# Minibinder variants against 5-demethoxyubiquinone hydroxylase

The target is mitochondrial 5-demethoxyubiquinone hydroxylase.

Target sequence: MLDRILRVDHAGEYGANRIYAGQMAVLGRTRIGPLIQEMWDQEKKHLAKFNEILAESRVRPTALLPLWNIAGFALGASTALLGKECAMACTVAVEESISEHYNSQIRALMEKDPERYTELLHVIKEFRDDEMEHHDTGLEHEAETVPGYWLIKNAIQLGCKVAIYASERV

Starting binder sequence: SRHKAIVKRLSRQEDRAVHQAKASPTDKKLLIKLARQVQTLLRKLIAEAPKFKNDPLMYFFVLDQIRLFKKEIRLIIELIRRQ

Here is the predicted structure of the unmutated complex.
């Protein structure tokens, strides 16, 4: 159970990192570039933290990282090519999925052995709160104004659910 | 143990209600019902918090959940206002 939590959390932070990299490749020199960079820098800290935790816990990363490398970048770049609002809609959809998954992990760890996992619980809570801030930022930058917003959001979130399921196991 | 089970149940019920609201963000009647449901769950959760003063990890968890319930209620209310 702990291995699956750490593997998924690492994969999620890796995928978010790649999404932001794709967005920066398209929008980096635009007015929204500094905002995307700020969110990307925070995700880099998250990924670095989980890299440390995986190493200390001797948990292997998912074998699917090469796939998430490409898919994340492509998702970030393609939505950014459709405009800043679509890029923000992508951010909103992904961050909502990640924060909801972090919430489910906090509940699971509290049910099992909270005293043993106190440090991990604090890390996950902090990162969940950061992801919720990114989500709110995307909404503030007109993510919901995108034509077909609900379709785009549902499609991305279905992809996130599949990625989470696969990354836990592979 | 009994109080922990109550908190777990409240958290799961709130999570289900919030997912329903996000899945049907234009259904004003459903959103009003779900907002009232989460407000009731919030009151129950606040009542549980003092029971955990001698369990710092559970107390931290309950306070965190209270904050999340309040944030999610605001989300549902905002969805209602947009209708």
């Amino acid at each position: 159970m702990l291995d699956r939590i750490l593997r998924v959390d690492h994969a999620g932070e890796y995928g978010a990192n790649r999404i932001y990299a794709g967005q920066m490749a398209v929008l980096g020199r635009t007015r929204i570039g500094p905002l995307i960079q700020e969110m990307w820098d925070q995700e880099k800290k998250h990924l670095a933290k989980f890299n440390e935790i995986l190493a200390e816990s001797r948990v292997r990363p998912t074998a699917l990282l090469p796939l998430w490398n490409i898919a994340g970048f492509a998702l970030g770049a393609s939505t950014a090519l459709l405009g800043k609002e679509c890029a923000m809609a992508c951010t909103v959809a992904v961050e909502e999925s990640i924060s909801e998954h972090y919430n489910s992990q906090i509940r699971a760890l509290m049910e099992k052995d909270p005293e043993r996992y106190t440090e991990l619980l604090h890390v996950i809570k902090e990162f969940r709160d950061d992801e919720m801030e990114h989500h709110d930022t995307g909404l503030e930058h007109e993510a919901e104004t995108v034509p077909g917003y609900w379709l785009i959001k549902n499609a991305i979130q279905l992809g996130c659910k599949v990625a989470i399921y696969a990354s836990e196991r592979v | 143990s009994r109080h922990k089970a109550i908190v777990k149940r409240l958290s799961r019920q709130e999570d289900r209600a919030v997912h329903q609201a996000k899945a049907s963000p234009t259904d004003k009647k459903l959103l009003i019902k779900l907002a009232r449901q989460v407000q009731t769950l919030l009151r129950k959760l606040i009542a549980e918090a003092p029971k955990f003063k001698n369990d710092p990890l559970m107390y931290f968890f309950v306070l965190d959940q209270i904050r999340l319930f309040k944030k999610e209620i605001r989300l549902i209310i905002e969805l209602i206002r947009r209708q």

All structures and binding outcomes described here are computed predictions, not measurements.

## Binder helix 3 and the target surface from Pro114 to Asp136

Trial 1 puts isoleucine in place of Phe60 in the starting binder, which serves as the template, and predicted binding is weaker. Phe60, on helix 3, rests against the target's His122 and Lys125. The variant cannot be placed reliably on the target, so its contacts are unknown, but a smaller, branched side chain may cover these residues less well than a flat ring.

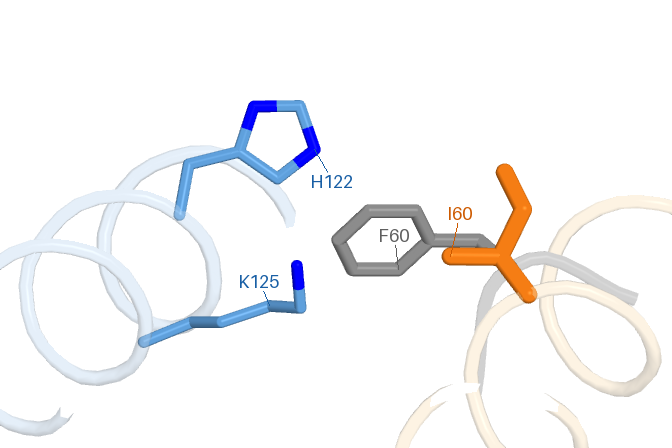
Isoleucine in place of Phe60 beside target His122 and Lys125, with the old side chain gray, the new one orange and target residues blue. Dashes in these pictures mark polar contacts in a single prediction; the discussion ignores those that don't recur across predictions.

Phenylalanine in place of Leu57, in trial 2, also weakens predicted binding. In the template this helix 3 leucine lies against target Pro114 and Glu115. The variant's position is uncertain; the rigid ring is possibly too bulky for the site.

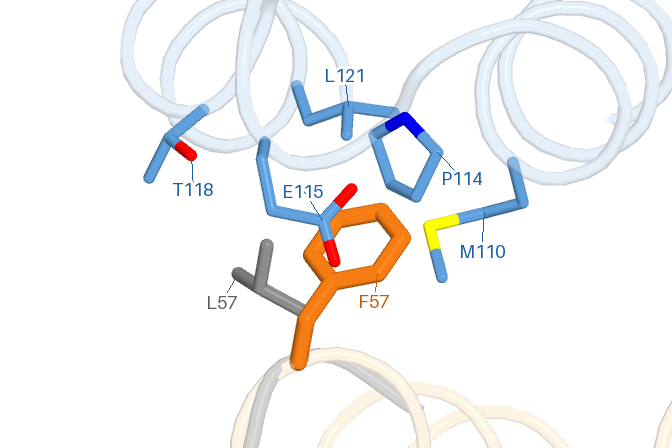
Phenylalanine in place of Leu57, overlaid on the template's pose near target Met110, Pro114, Glu115, Thr118 and Leu121.

With methionine in place of Lys71, trial 3 gives weaker predicted binding. Lys71, further along helix 3, touches target Met132 and forms a salt bridge with target Asp136. No dependable model of the new complex emerges, but methionine presumably gives up the polar interaction without adding enough packing.

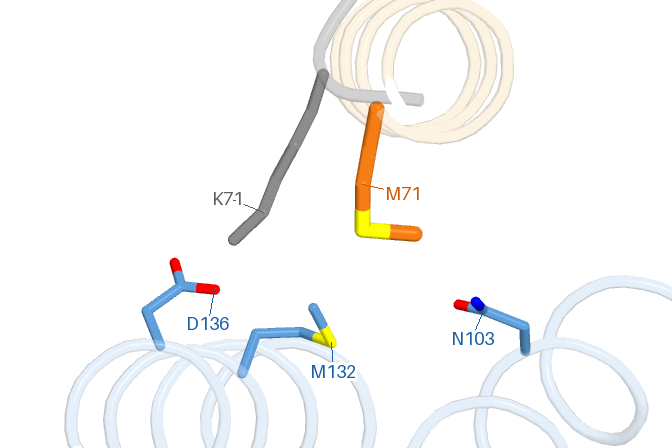
Methionine in place of Lys71, with target Asn103, Met132 and Asp136.

Trial 4 tests arginine in place of Leu57, and predicted binding is weaker. Arginine could in principle pair with target Glu115, yet the variant finds no well-defined binding mode. Together with trial 2, this suggests that the surface at target Pro114 suits a nonpolar side chain of moderate size.

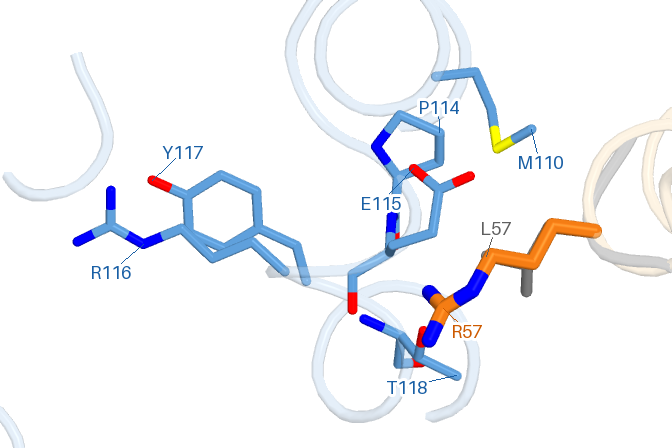
Arginine in place of Leu57, overlaid on the template's pose near target Met110 and Pro114 through Thr118.

## The surface around target Arg107

Asparagine in place of Asp15 makes predicted binding weaker in trial 5. Asp15, on binder helix 1, forms a salt bridge with target Arg107. Asparagine keeps the shape but removes the charge, so loss of that pairing is a likely cause, although the variant's contacts are unresolved.

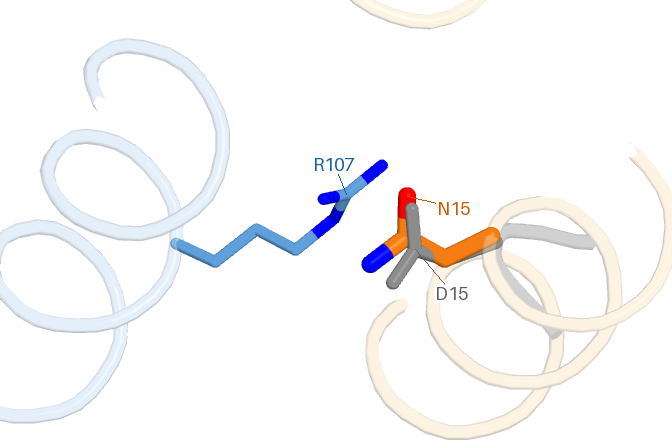
Asparagine in place of Asp15, with target Arg107.

In trial 6, methionine in place of Phe61 yields weaker predicted binding. The helix 3 ring packs against target Ile106, Arg107 and Met110. The variant has no trustworthy placement, and a thin, flexible chain may be a poor substitute for an aromatic face on this partly hydrophobic patch.

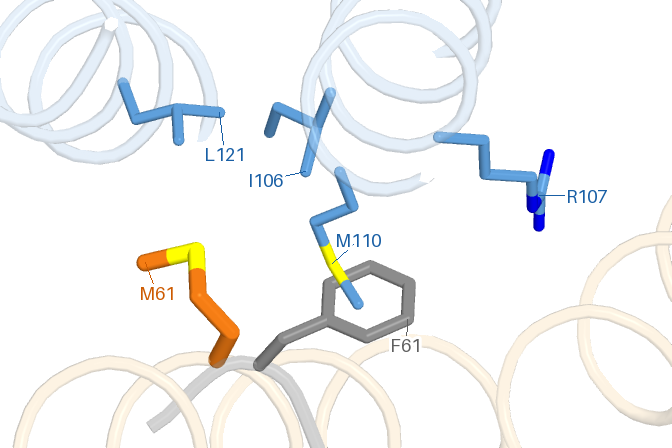
Methionine in place of Phe61, with target Ile106, Arg107, Met110 and Leu121.

## Target Met132, Asp136 and Trp150

Trial 7 puts tyrosine in place of Lys71, and predicted binding is much stronger. The salt bridge to target Asp136 goes, but tyrosine packs against target Met132 and Asp136 and hydrogen-bonds to His135 and Asp136. Elsewhere, binder Leu68 shifts from target Met132 to Asn103, and binder Asp64 loses its salt bridge to target Lys125. Tyrosine probably helps by combining a broad packing surface with a polar tip, which neither lysine nor methionine does. This variant becomes the template.

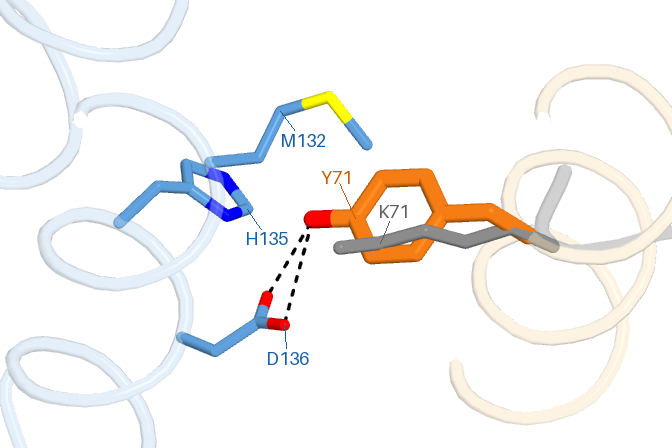
Tyrosine in place of Lys71, with target Met132, His135 and Asp136.

Phenylalanine in place of Thr26 strengthens predicted binding in trial 8. Threonine, in a binder loop, only grazes target Trp150, whereas phenylalanine packs against it, plausibly burying more of the indole ring. The mutation is carried forward.

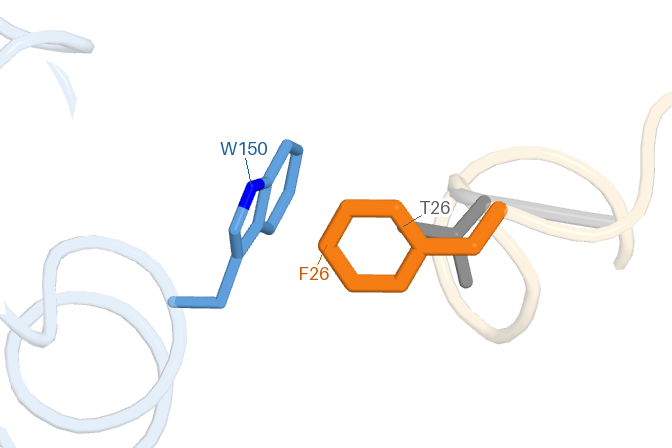
Phenylalanine in place of Thr26, with target Trp150.

## The middle of helix 3 and the binder loop

Trial 9 combines leucine in place of Arg67 with methionine in place of Arg74, and predicted binding is much weaker. Binder Arg67 forms a salt bridge with target Asp129, despite lying near the target's positive Lys125 and Arg128, while binder Arg74 has no persistent partner on the target. Losing the bridge may matter, but the new complex is poorly defined and the two mutations cannot be separated.

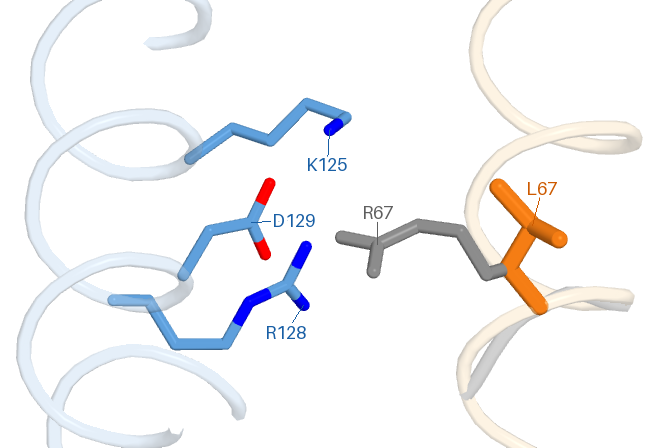
Leucine in place of Arg67, with target Lys125, Arg128 and Asp129.

With methionine in place of Phe26, predicted binding in trial 10 is far weaker. The template's ring lies on target Trp150, and the variant cannot be positioned with confidence. Since phenylalanine outperforms both threonine and methionine, the site appears to reward aromatic contact beyond simple hydrophobicity.

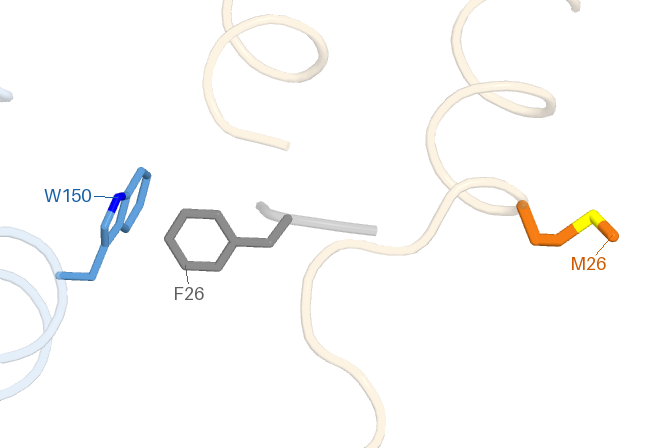
Methionine in place of Phe26, overlaid on the template's pose near target Trp150.

Serine in place of Asp64 and glutamate in place of Leu75 together make predicted binding much weaker in trial 11. Binder Asp64 touches target Lys125 and pairs with Arg128, close to the like-charged Asp129; binder Leu75 rests on target His135. The variant's contacts are uncertain, and removing the first charge, adding the second, or both could be responsible.

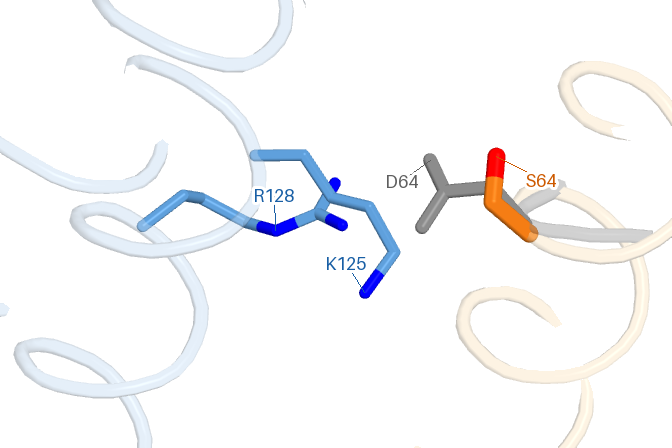
Serine in place of Asp64, overlaid on the template's pose near target Lys125 and Arg128.

Trial 12 tests glutamate in place of Asp64, giving far weaker predicted binding. The charge that pairs with target Arg128 is preserved, yet no reliable complex results. Side-chain length may therefore be critical between the target's Lys125, Arg128 and Asp129.

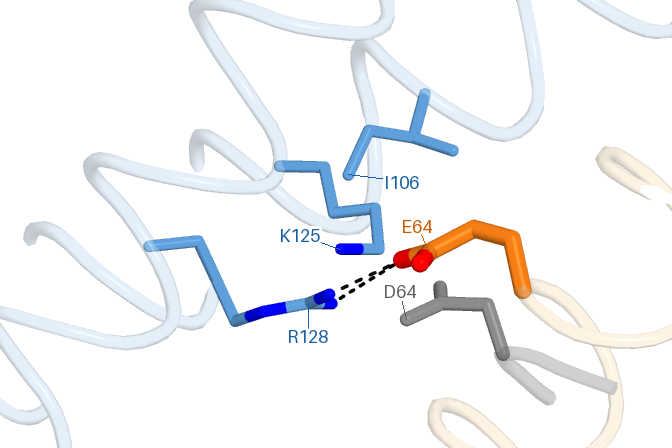
Glutamate in place of Asp64, with target Ile106, Lys125 and Arg128.

Tyrosine in place of Asp64, in trial 13, also leaves predicted binding much weaker. A neutral ring cannot reproduce the salt bridge to target Arg128, and the variant's placement is doubtful. All three replacements are consistent with a need for a short acidic side chain. The template remains that of trial 8.

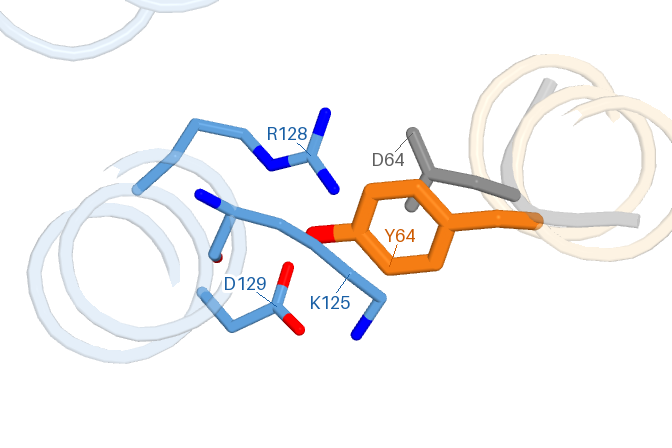
Tyrosine in place of Asp64, overlaid on the template's pose near target Lys125, Arg128 and Asp129.

## Binder helices 1 and 3 at target Arg107 and its surroundings

Trial 14 pairs leucine in place of Ser11 with lysine in place of Arg67, and predicted binding is stronger. On helix 1, Ser11 scarcely reaches target Arg107, whereas Leu11 packs against it and makes a backbone hydrogen bond with it. Lys67 keeps the salt bridge to target Asp129.

Nearby, target Arg107 switches its salt bridge from binder Asp15 to Glu14 and regains contact with binder Phe61. Binder Gln65 adds a hydrogen bond to target Asn103, and binder Leu57 leaves target Met110. The changes cluster around Arg107, but neither mutation is tested alone. Both enter the template.

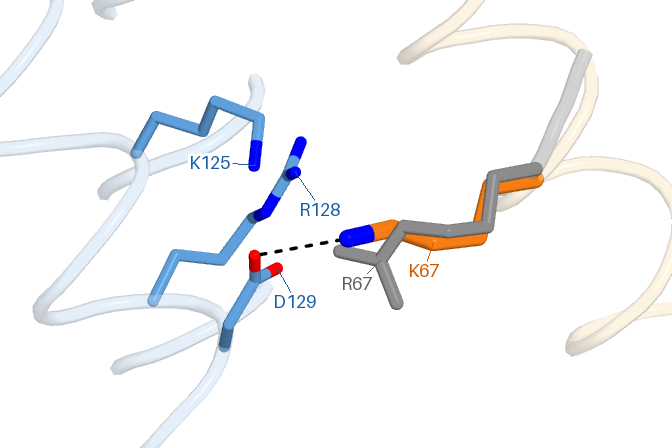
Lysine in place of Arg67, with target Lys125, Arg128 and Asp129.

In trial 15, tyrosine in place of Phe69 weakens predicted binding. The helix 3 phenylalanine only brushes target Arg107, and tyrosine adds a hydrogen bond to it. However, Arg107 returns from binder Glu14 to Asp15, and loses both the backbone hydrogen bond with binder Leu11 and its packing with binder Gln65. The new bond seems to cost more than it provides.

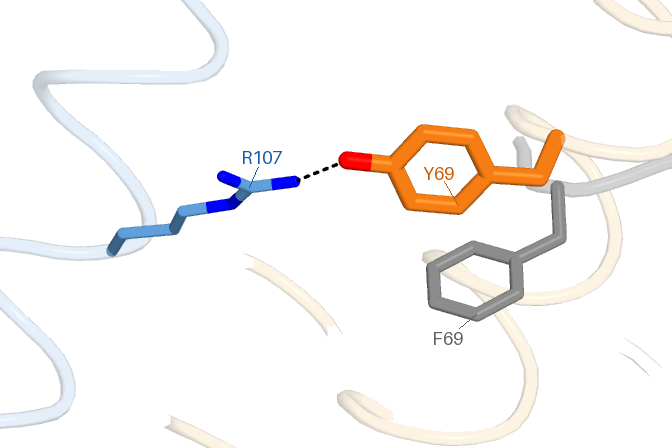
Tyrosine in place of Phe69, with target Arg107.

Tryptophan in place of Phe61 leaves predicted binding essentially unchanged in trial 16. The larger ring keeps target Ile106 and Met110, gives up Arg107, and reaches Leu121, His122 and Lys125, while binder Gln65 gains contact with target Met110. Either aromatic side chain apparently serves, but the wider reach brings no clear benefit, and the template keeps Phe61.

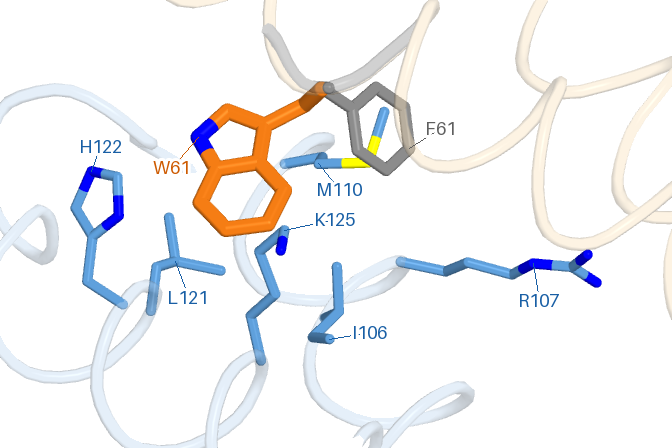
Tryptophan in place of Phe61, with target Ile106, Arg107, Met110, Leu121, His122 and Lys125.

Trial 17 puts phenylalanine in place of Lys8, and predicted binding is stronger. The helix 1 lysine touches target Glu111 and forms a salt bridge with it; phenylalanine instead lies across target Arg107, Met110 and Glu111. Binder Lys4 now contacts Glu111 as well and hydrogen-bonds to the target backbone at Met110 and Glu111. These gains probably outweigh the lost ion pair, and the mutation is kept.

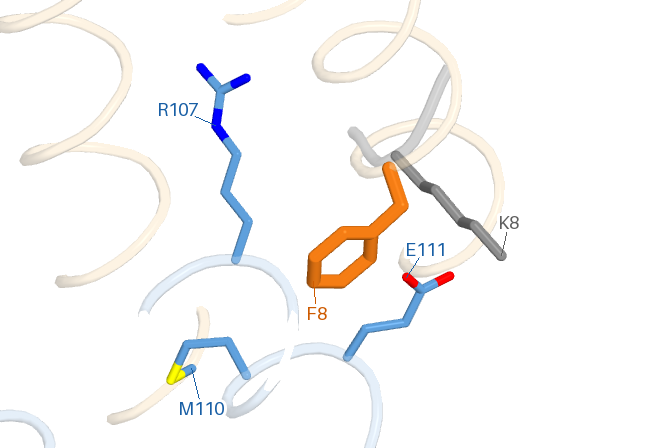
Phenylalanine in place of Lys8, with target Arg107, Met110 and Glu111.

## The whole interface

The best design comes from trial 17 and differs from the start by Phe8, Leu11, Phe26, Lys67 and Tyr71. Its predicted binding is much stronger than that of the starting binder, and its interface is modelled with confidence.

Final binder sequence: SRHKAIVFRLLRQEDRAVHQAKASPFDKKLLIKLARQVQTLLRKLIAEAPKFKNDPLMYFFVLDQIKLFKYEIRLIIELIRRQ

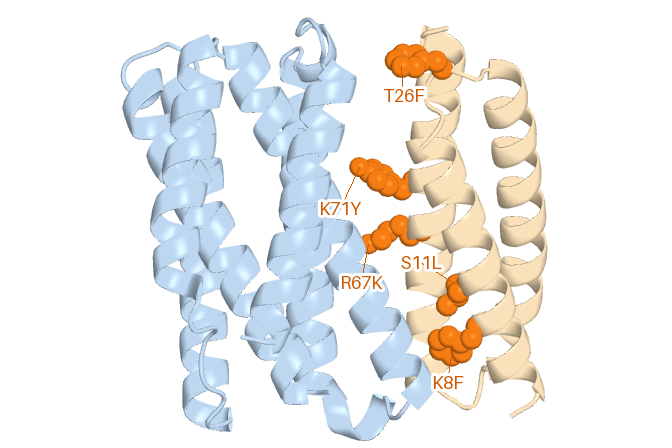
The final complex, with the target pale blue, the binder pale orange and side chains that differ from the start as orange spheres.

The predictions favor aromatic binder side chains at four sites: Tyr71 against target Met132, His135 and Asp136; Phe26 against target Trp150; Phe8 across target Arg107, Met110 and Glu111; and phenylalanine or tryptophan at position 61 against target Ile106 and Met110. They also favor keeping binder Leu57 beside target Pro114 and, at least in the starting design, Phe60.

Among charged binder residues, they favor the short Asp64 opposite target Arg128, an acid on helix 1 within reach of target Arg107, and probably a positive residue at position 67 for target Asp129. Leu11 and Lys67 are supported only as a pair.

The predictions argue against methionine at binder positions 26, 61 and 71, larger side chains at 57, longer or neutral ones at 64, and a hydroxyl at 69 that competes with the existing contacts of target Arg107.